User: The target is a thioredoxin domain-containing protein from the Burkholderia cepacia complex.

Target sequence: MLKVESPAQLSGQVLTASKALLFLTKPGCPESPVVKDRLERIAGRNSSLVIAMADMSRVPGLATVLKVSQSPTVVLFRRGQRISELTGRMTGMQIQALVDSVHW

Starting nanobody, numbered sequentially like the target: QVQLQESGGGLVEAGGSLRLSCLGSGLTSSLARMGWFRQAPGKEREFVASIGWRSGSTNYADSVKGRFTISRDNAKNTVYLQMSSLKPEDTAVYYCAGRDLKEGDVWGQGTQVTVSS

Co-folded model of the target and the binder:
Amino acid sequence: MLKVESPAQLSGQVLTASKALLFLTKPGCPESPVVKDRLERIAGRNSSLVIAMADMSRVPGLATVLKVSQSPTVVLFRRGQRISELTGRMTGMQIQALVDSVHW
Amino acid sequence: QVQLQESGGGLVEAGGSLRLSCLGSGLTSSLARMGWFRQAPGKEREFVASIGWRSGSTNYADSVKGRFTISRDNAKNTVYLQMSSLKPEDTAVYYCAGRDLKEGDVWGQGTQVTVSS
Repeated sequence: MLKVESPAQLSGQVLTASKALLFLTKPGCPESPVVKDRLERIAGRNSSLVIAMADMSRVPGLATVLKVSQSPTVVLFRRGQRISELTGRMTGMQIQALVDSVHW
Repeated sequence: QVQLQESGGGLVEAGGSLRLSCLGSGLTSSLARMGWFRQAPGKEREFVASIGWRSGSTNYADSVKGRFTISRDNAKNTVYLQMSSLKPEDTAVYYCAGRDLKEGDVWGQGTQVTVSS
């Protein structure tokens, strides 16, 4: 799982991918470990999917640039375009449905 | 309960234009994308175009790029498909569809588009 520590890494390493999931979290978020585990399982089934995470508290301005205020948030990008997102409590099935939105 | 209703279908001559509308009701915060699919007699339903409900990002089938435009009006809960340079091959039932991340895919009843030569 790629760790995004700057807006430049977002642009250069995530938004350049044909398909990417960006996992946005905050310290102490109780749902983050569960979401991280589910994302790693989905990555194992999707070899072309780039999965990245960012701690919004450690990357100033990232939440503002992405217009994300809640943790956890998972954003699907296709060729640098935001396709869909999930926020808050989410299931593995909902995350898979998010990934499947890339075909739409 | 999400419901989708298409309108604007009809008979049009080749080279003509037509605008389809899709009115959504009961839309939820988990709606990710809206789109159009079509099915000609004896063929499988095929993707036409989609738009991200919040993002506005668009995707088109190669066969319609440059001729069809999808757009949305969130305030009216409506998605549009502007079709131009229509060909007889575009003849089909056009379905509005929504991808809801919690409830799955939702489909309208369809509207007939017939392009005469």

Model: The structures and binding effects here are model predictions, so experiments might show something different.

User: The first step is K102A, in CDR3. What happens?

Model: Binder Lys102 rests against target Gln94. The predicted effect of the mutation is neutral, so the starting design remains the parent. Alanine only grazes Gln94, suggesting that this contact contributes little.

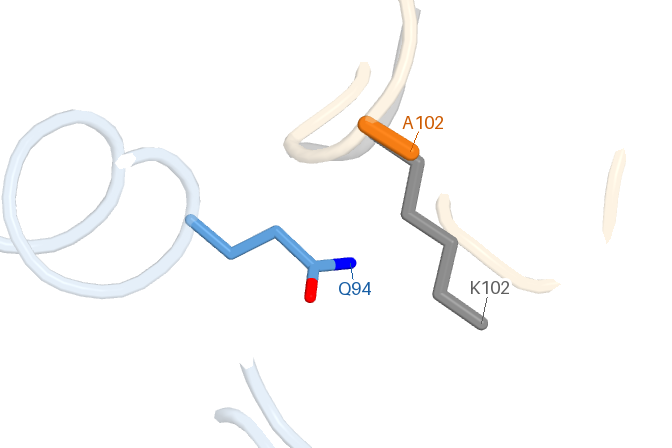
K102A beside target Gln94, with the old side chain gray, the new one orange and target residues blue. In every panel, a dashed line is a polar contact in that particular model; some don't hold up in repeat predictions, and the text doesn't count them.

User: What about A32P in CDR1, where alanine just brushes target Ser84?

Model: This is a poorer predicted binder, and it is dropped. It has no reliable modelled placement, perhaps because proline distorts the loop.

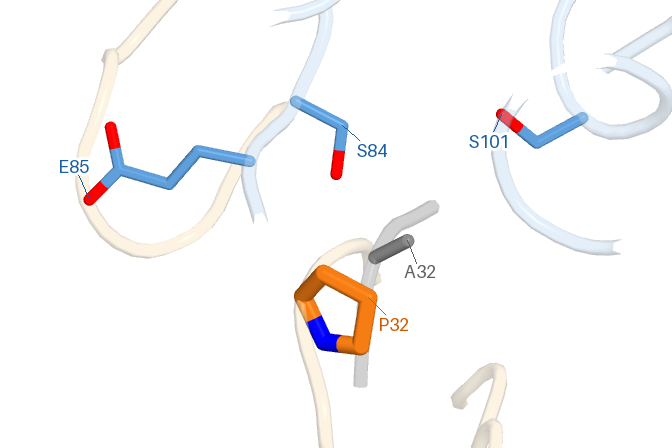
A32P with target Ser84, Glu85 and Ser101.

User: Next door, binder Arg33 lies against target Ile83 and Trp104. What does R33I do?

Model: It is expected to reduce affinity, so arginine stays. No convincing complex emerges; the shorter, branched isoleucine may fail to reach those partners.

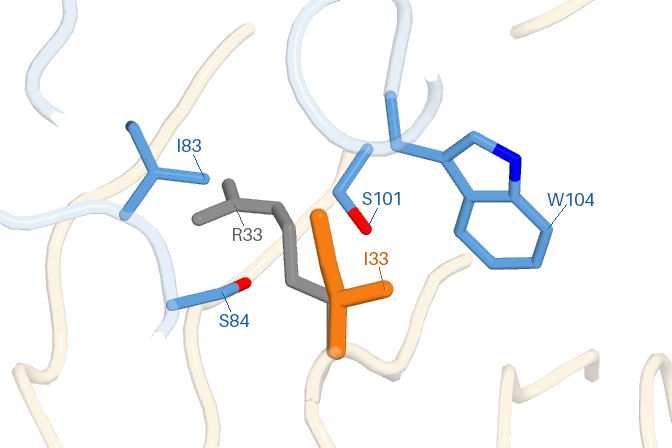
R33I overlaid on the parent's pose, with target Ile83, Ser84, Ser101 and Trp104.

User: And T58M in CDR2, where threonine makes no consistent target contact?

Model: The predicted effect is positive, and this becomes the parent. The Met58 backbone hydrogen-bonds to target Gln81, so methionine may help indirectly, by positioning the main chain.

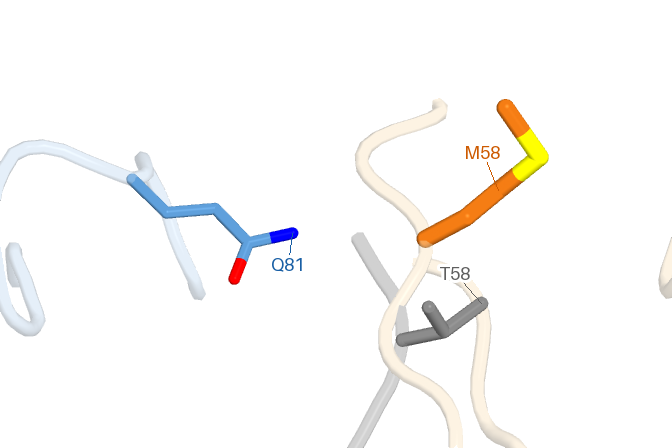
T58M beside target Gln81.

User: How does R99H fare?

Model: Arg99, in CDR3, hydrogen-bonds to the backbone of target Ala97 and contacts target Ser101 and Trp104. The variant is a much poorer predicted binder and is discarded. Its placement is uncertain; histidine probably lacks the reach or dependable positive charge that suits this spot.

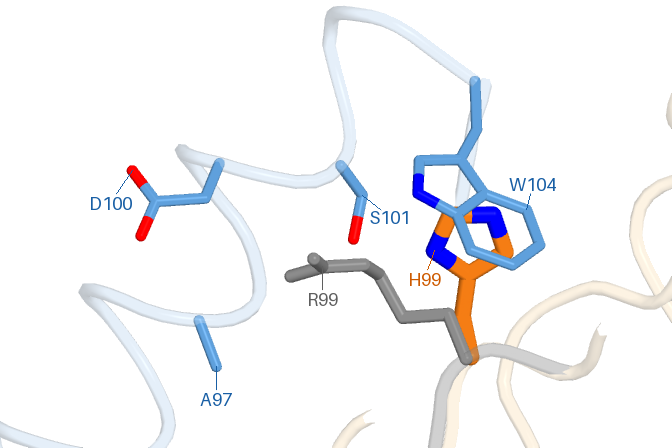
R99H overlaid on the parent's pose, with target Ala97, Asp100, Ser101 and Trp104.

User: In this parent, binder Lys102 only skims target Gln94. What about K102V?

Model: The predicted effect is negative, so lysine stays. Valine skims Gln94 too, and the contacts do not explain why it costs something when alanine does not.

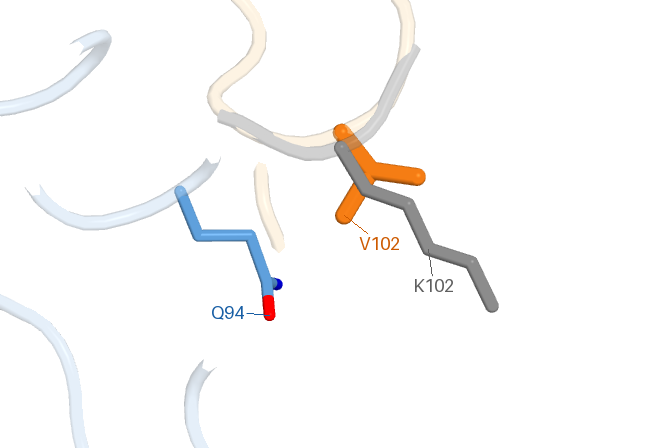
K102V beside target Gln94.

User: Ser50 in CDR2 sits against target Trp104 and hydrogen-bonds to its backbone. What happens with S50V?

Model: It is expected to reduce affinity and is not kept. The nanobody binds in a different pose, with valine against target His103 and Trp104. These contacts apparently cannot replace the small serine and its hydrogen bond.

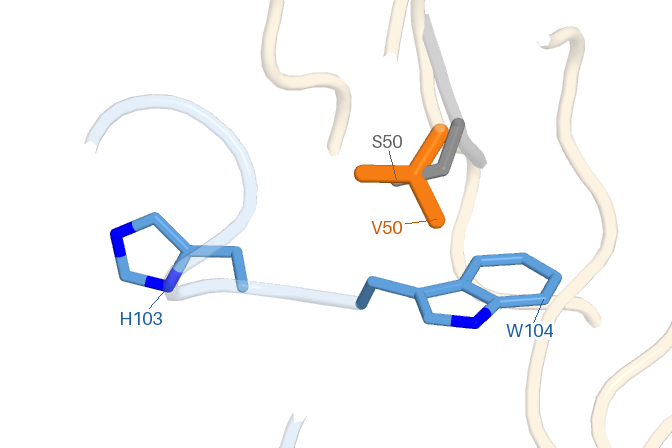
S50V with target His103 and Trp104, the parent overlaid on the variant's pose.

User: What about R54Y+S57D, both in CDR2?

Model: Binder Arg54 forms a salt bridge with target Glu85, and binder Ser57 hydrogen-bonds to the backbone of target Arg82. The predicted effect is strongly negative, and the parent stands. No trustworthy pose is found. Losing either interaction could matter, but this step cannot separate them.

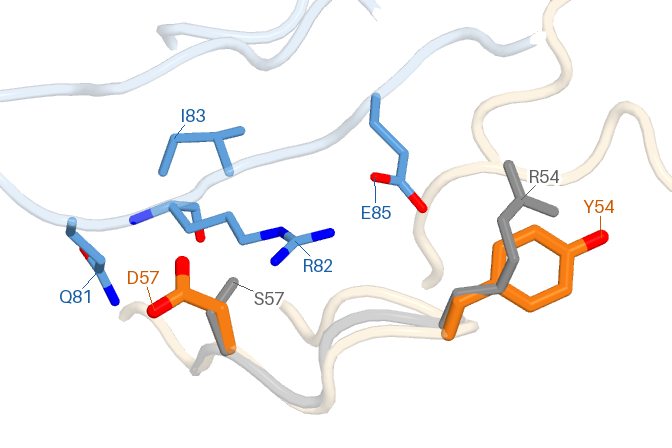
R54Y+S57D overlaid on the parent's pose, with target Gln81, Arg82, Ile83 and Glu85.

User: In the same loop, Ser55 touches target Arg82. What does S55W do?

Model: It gives a much better predicted binder, which becomes the parent. Tryptophan lies against target Lys67, Arg82 and Glu85, and hydrogen-bonds to Glu85. Its broad ring probably covers the hydrocarbon stretches of these charged side chains, which serine is too small to span.

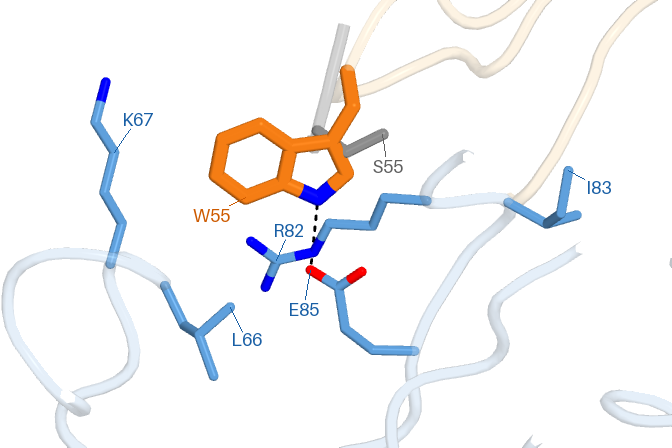
S55W with target Leu66, Lys67, Arg82, Ile83 and Glu85.

User: And G98S in CDR3, where glycine hardly meets target Trp104?

Model: Predicted affinity is about the same, so the parent is retained. Serine's contact with Trp104 is equally marginal, and it seems to fit without adding anything.

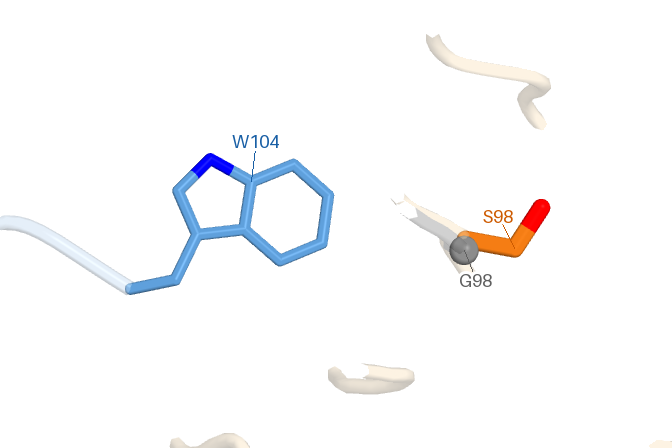
G98S beside target Trp104.

User: What comes of R99K+E103R, both in CDR3?

Model: Binder Arg99 still bonds to the target's Ala97 backbone and touches its Ser101 and Trp104, while binder Glu103 has no lasting target contact. The pair is expected to enhance affinity and is carried forward. Lys99 keeps the packing without the hydrogen bond, and Arg103 finds no steady partner. Binder Lys102 gains contact with target Leu86, while binder Ser57 loses target Gln81. The loop may settle more favorably, but neither mutation can be credited alone.

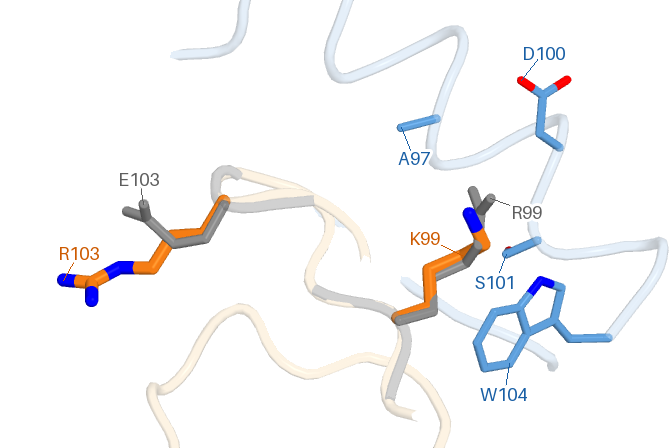
R99K+E103R with target Ala97, Asp100, Ser101 and Trp104.

User: What about S50P, replacing the serine bonded to target Trp104?

Model: The predicted effect is strongly negative, so serine stays. The variant has no dependable pose. Proline lacks the hydroxyl and may also strain the local backbone.

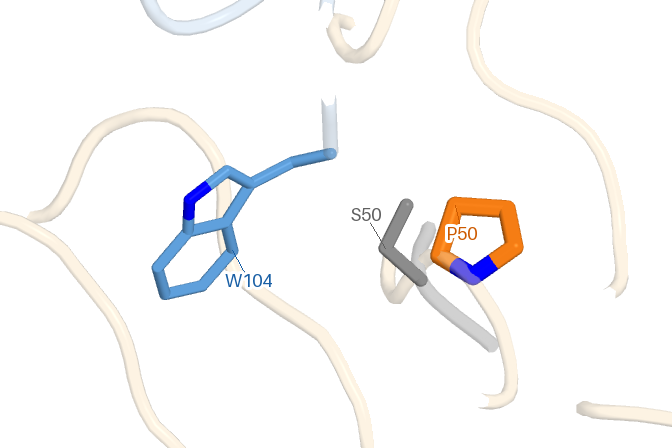
S50P overlaid on the parent's pose, with target Trp104.

User: Binder Ala32 now lightly touches target Ile83 and Ser84. How does A32I fare?

Model: It is a far poorer predicted binder and is dropped. Isoleucine presses against target Ser84 and Leu98, and binder Arg54 gains packing with target Glu85, but binder Lys102 loses target Leu86 and Gln94. The added bulk may push CDR3 out of position.

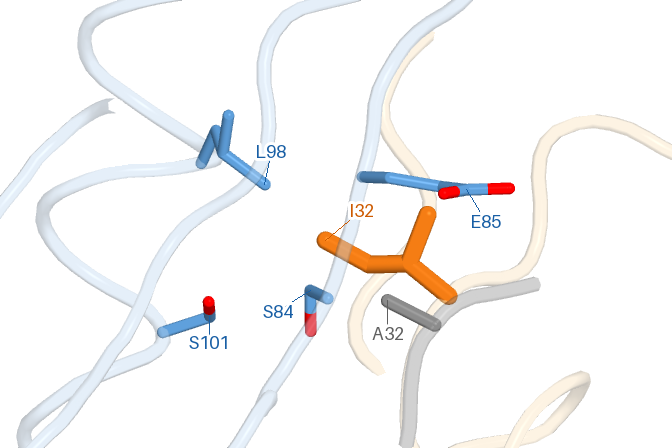
A32I with target Ser84, Glu85, Leu98 and Ser101.

User: And S50R, again at the serine bonded to target Trp104?

Model: It is expected to reduce affinity sharply, leaving the parent unchanged. No binding arrangement is predicted with confidence. Arginine is probably too large here, and all three replacements point to a need for serine's size and hydrogen bond.

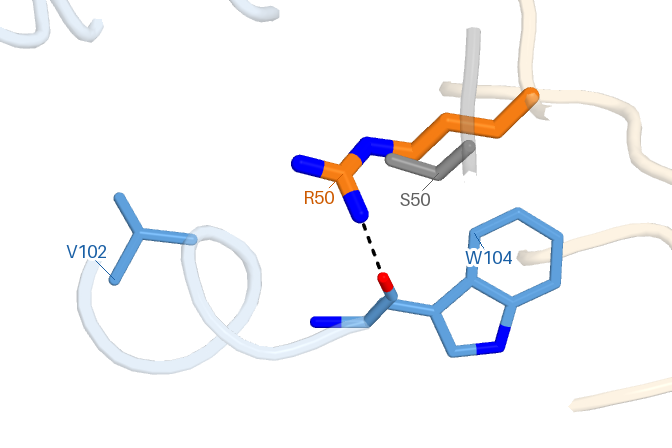
S50R with target Val102 and Trp104.

User: What does K99H+K102E do?

Model: Binder Lys99 contacts target Ser101 and Trp104, and binder Lys102 contacts target Leu86 and Gln94. This is a much poorer predicted binder and is set aside. Its pose is unresolved. Given R99H, histidine could be enough to explain the loss, leaving glutamate's share unknown.

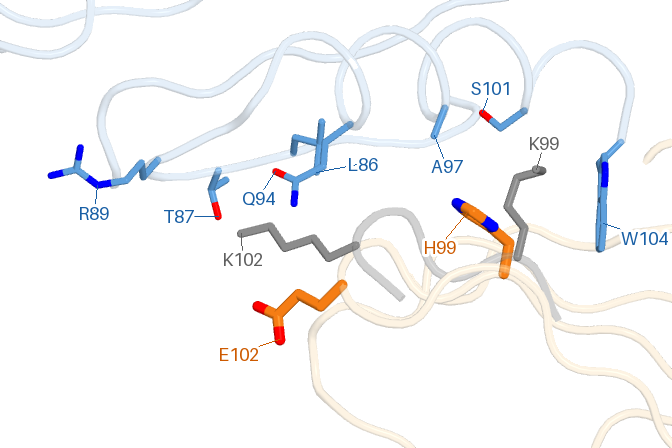
K99H+K102E overlaid on the parent's pose, with target residues including Leu86, Gln94, Ser101 and Trp104.

User: How about R54S+N59G in CDR2?

Model: Binder Arg54 pairs with target Glu85. Binder Asn59 lies against target Arg78 and Trp104, hydrogen-bonding to the latter's backbone. The predicted effect is strongly negative, and neither mutation is kept. Ser54 trades the salt bridge for a hydrogen bond, and Gly59 has no stable contact. Binder Arg33 loses its bond to the Trp104 backbone, though binder Ser57 regains target Gln81. A looser hold on Trp104 is a plausible cause, but the lost charge may contribute.

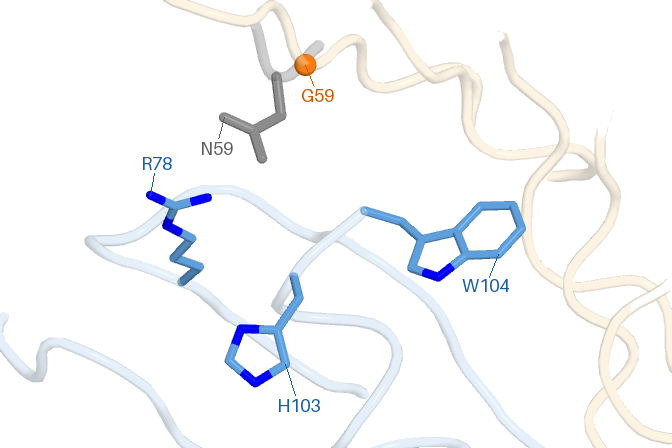
N59G with target Arg78, His103 and Trp104.

User: The binder's own Ala97, at the base of CDR3, sits against target Trp104. What happens with A97Q?

Model: It is expected to reduce affinity greatly, so alanine stays. Glutamine makes no steady target contact, binder Ser50 loses its packing with Trp104, and binder Asn59 loses target Arg78. Binder Arg33 moves away from Arg78, and binder Arg54 and Lys102 gain hydrogen bonds to the target backbone. Glutamine probably crowds the tryptophan's pocket, at a cost those gains cannot repay.

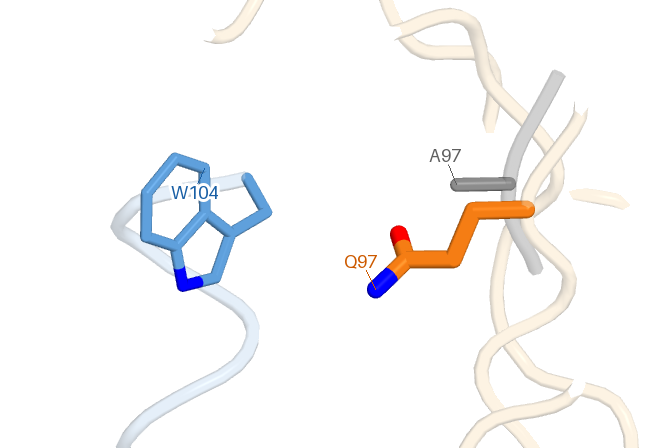
Binder A97Q beside target Trp104.

User: And G52S in CDR2, where glycine grazes target Ile83?

Model: The predicted effect is neutral, and the parent stands. Serine brushes target Arg82 and Ile83, while binder Lys102 gains hydrogen bonds to the backbones of target Thr87 and Arg89. Those bonds may merely replace ones made with water.

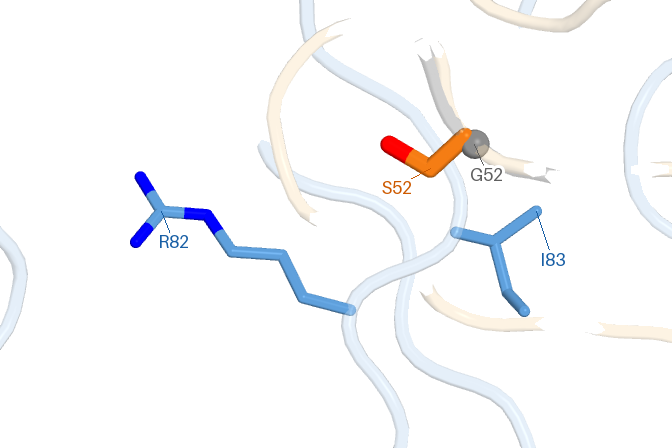
G52S with target Arg82 and Ile83.

User: Asp105 in CDR3 rests against target Trp104. What does D105P do?

Model: It gives a poorer predicted binder and is not adopted. Proline scarcely reaches Trp104, and binder Lys102 loses target Leu86, suggesting that the rigid residue reshapes the loop.

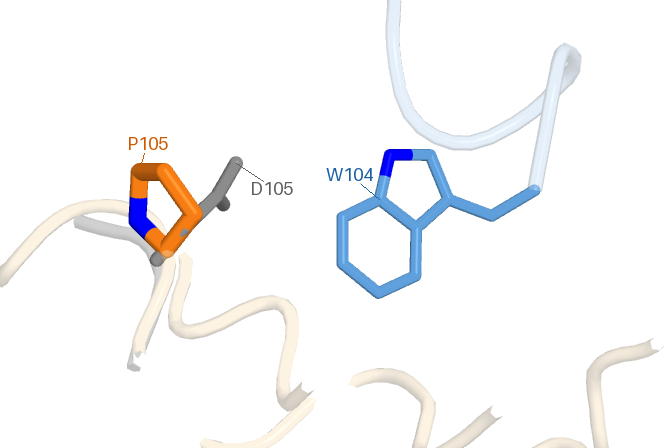
D105P beside target Trp104.

User: Which design is best overall?

Model: The one carrying S55W+T58M+R99K+E103R. It is a much better predicted binder than the start, with a confidently modelled interface.

Its sequence: QVQLQESGGGLVEAGGSLRLSCLGSGLTSSLARMGWFRQAPGKEREFVASIGWRWGSMNYADSVKGRFTISRDNAKNTVYLQMSSLKPEDTAVYYCAGKDLKRGDVWGQGTQVTVSS

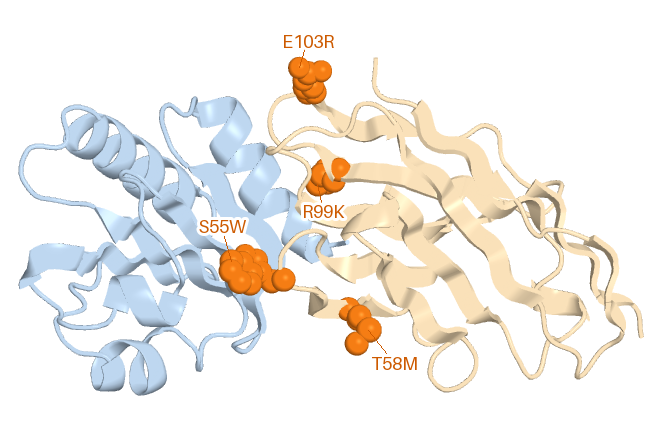
The final complex, with the target pale blue, the binder pale orange and the side chains of S55W+T58M+R99K+E103R as orange spheres.

User: What does this target want from a binder?

Model: The predictions favor a snug pocket for the target's C-terminal Trp104. On the binder, framework Phe37 and Phe47 supply aromatic walls, joined by a small Ala97 and by Asp105, while Arg33, Ser50 and Asn59 hydrogen-bond to the tryptophan's backbone. Binder position 99 appears to suit a long, positive side chain, either lysine or arginine.

Along the target strand from Gln81 to Glu85, they favor a broad aromatic at binder position 55, the largest single predicted gain, and methionine at 58. The binder's Arg54 salt bridge and Ser57 hydrogen bond look worth keeping, though neither is tested alone. Binder Leu101, never varied, supplies hydrophobic contact with target Leu86, Ala97 and Leu98.

They disfavor bulk at binder positions 32, 50 and 97, proline at 32, 50 and 105, isoleucine at 33, histidine at 99 and valine at 102. Extra contacts at the edge are not expected to make up for disturbing the pocket around target Trp104.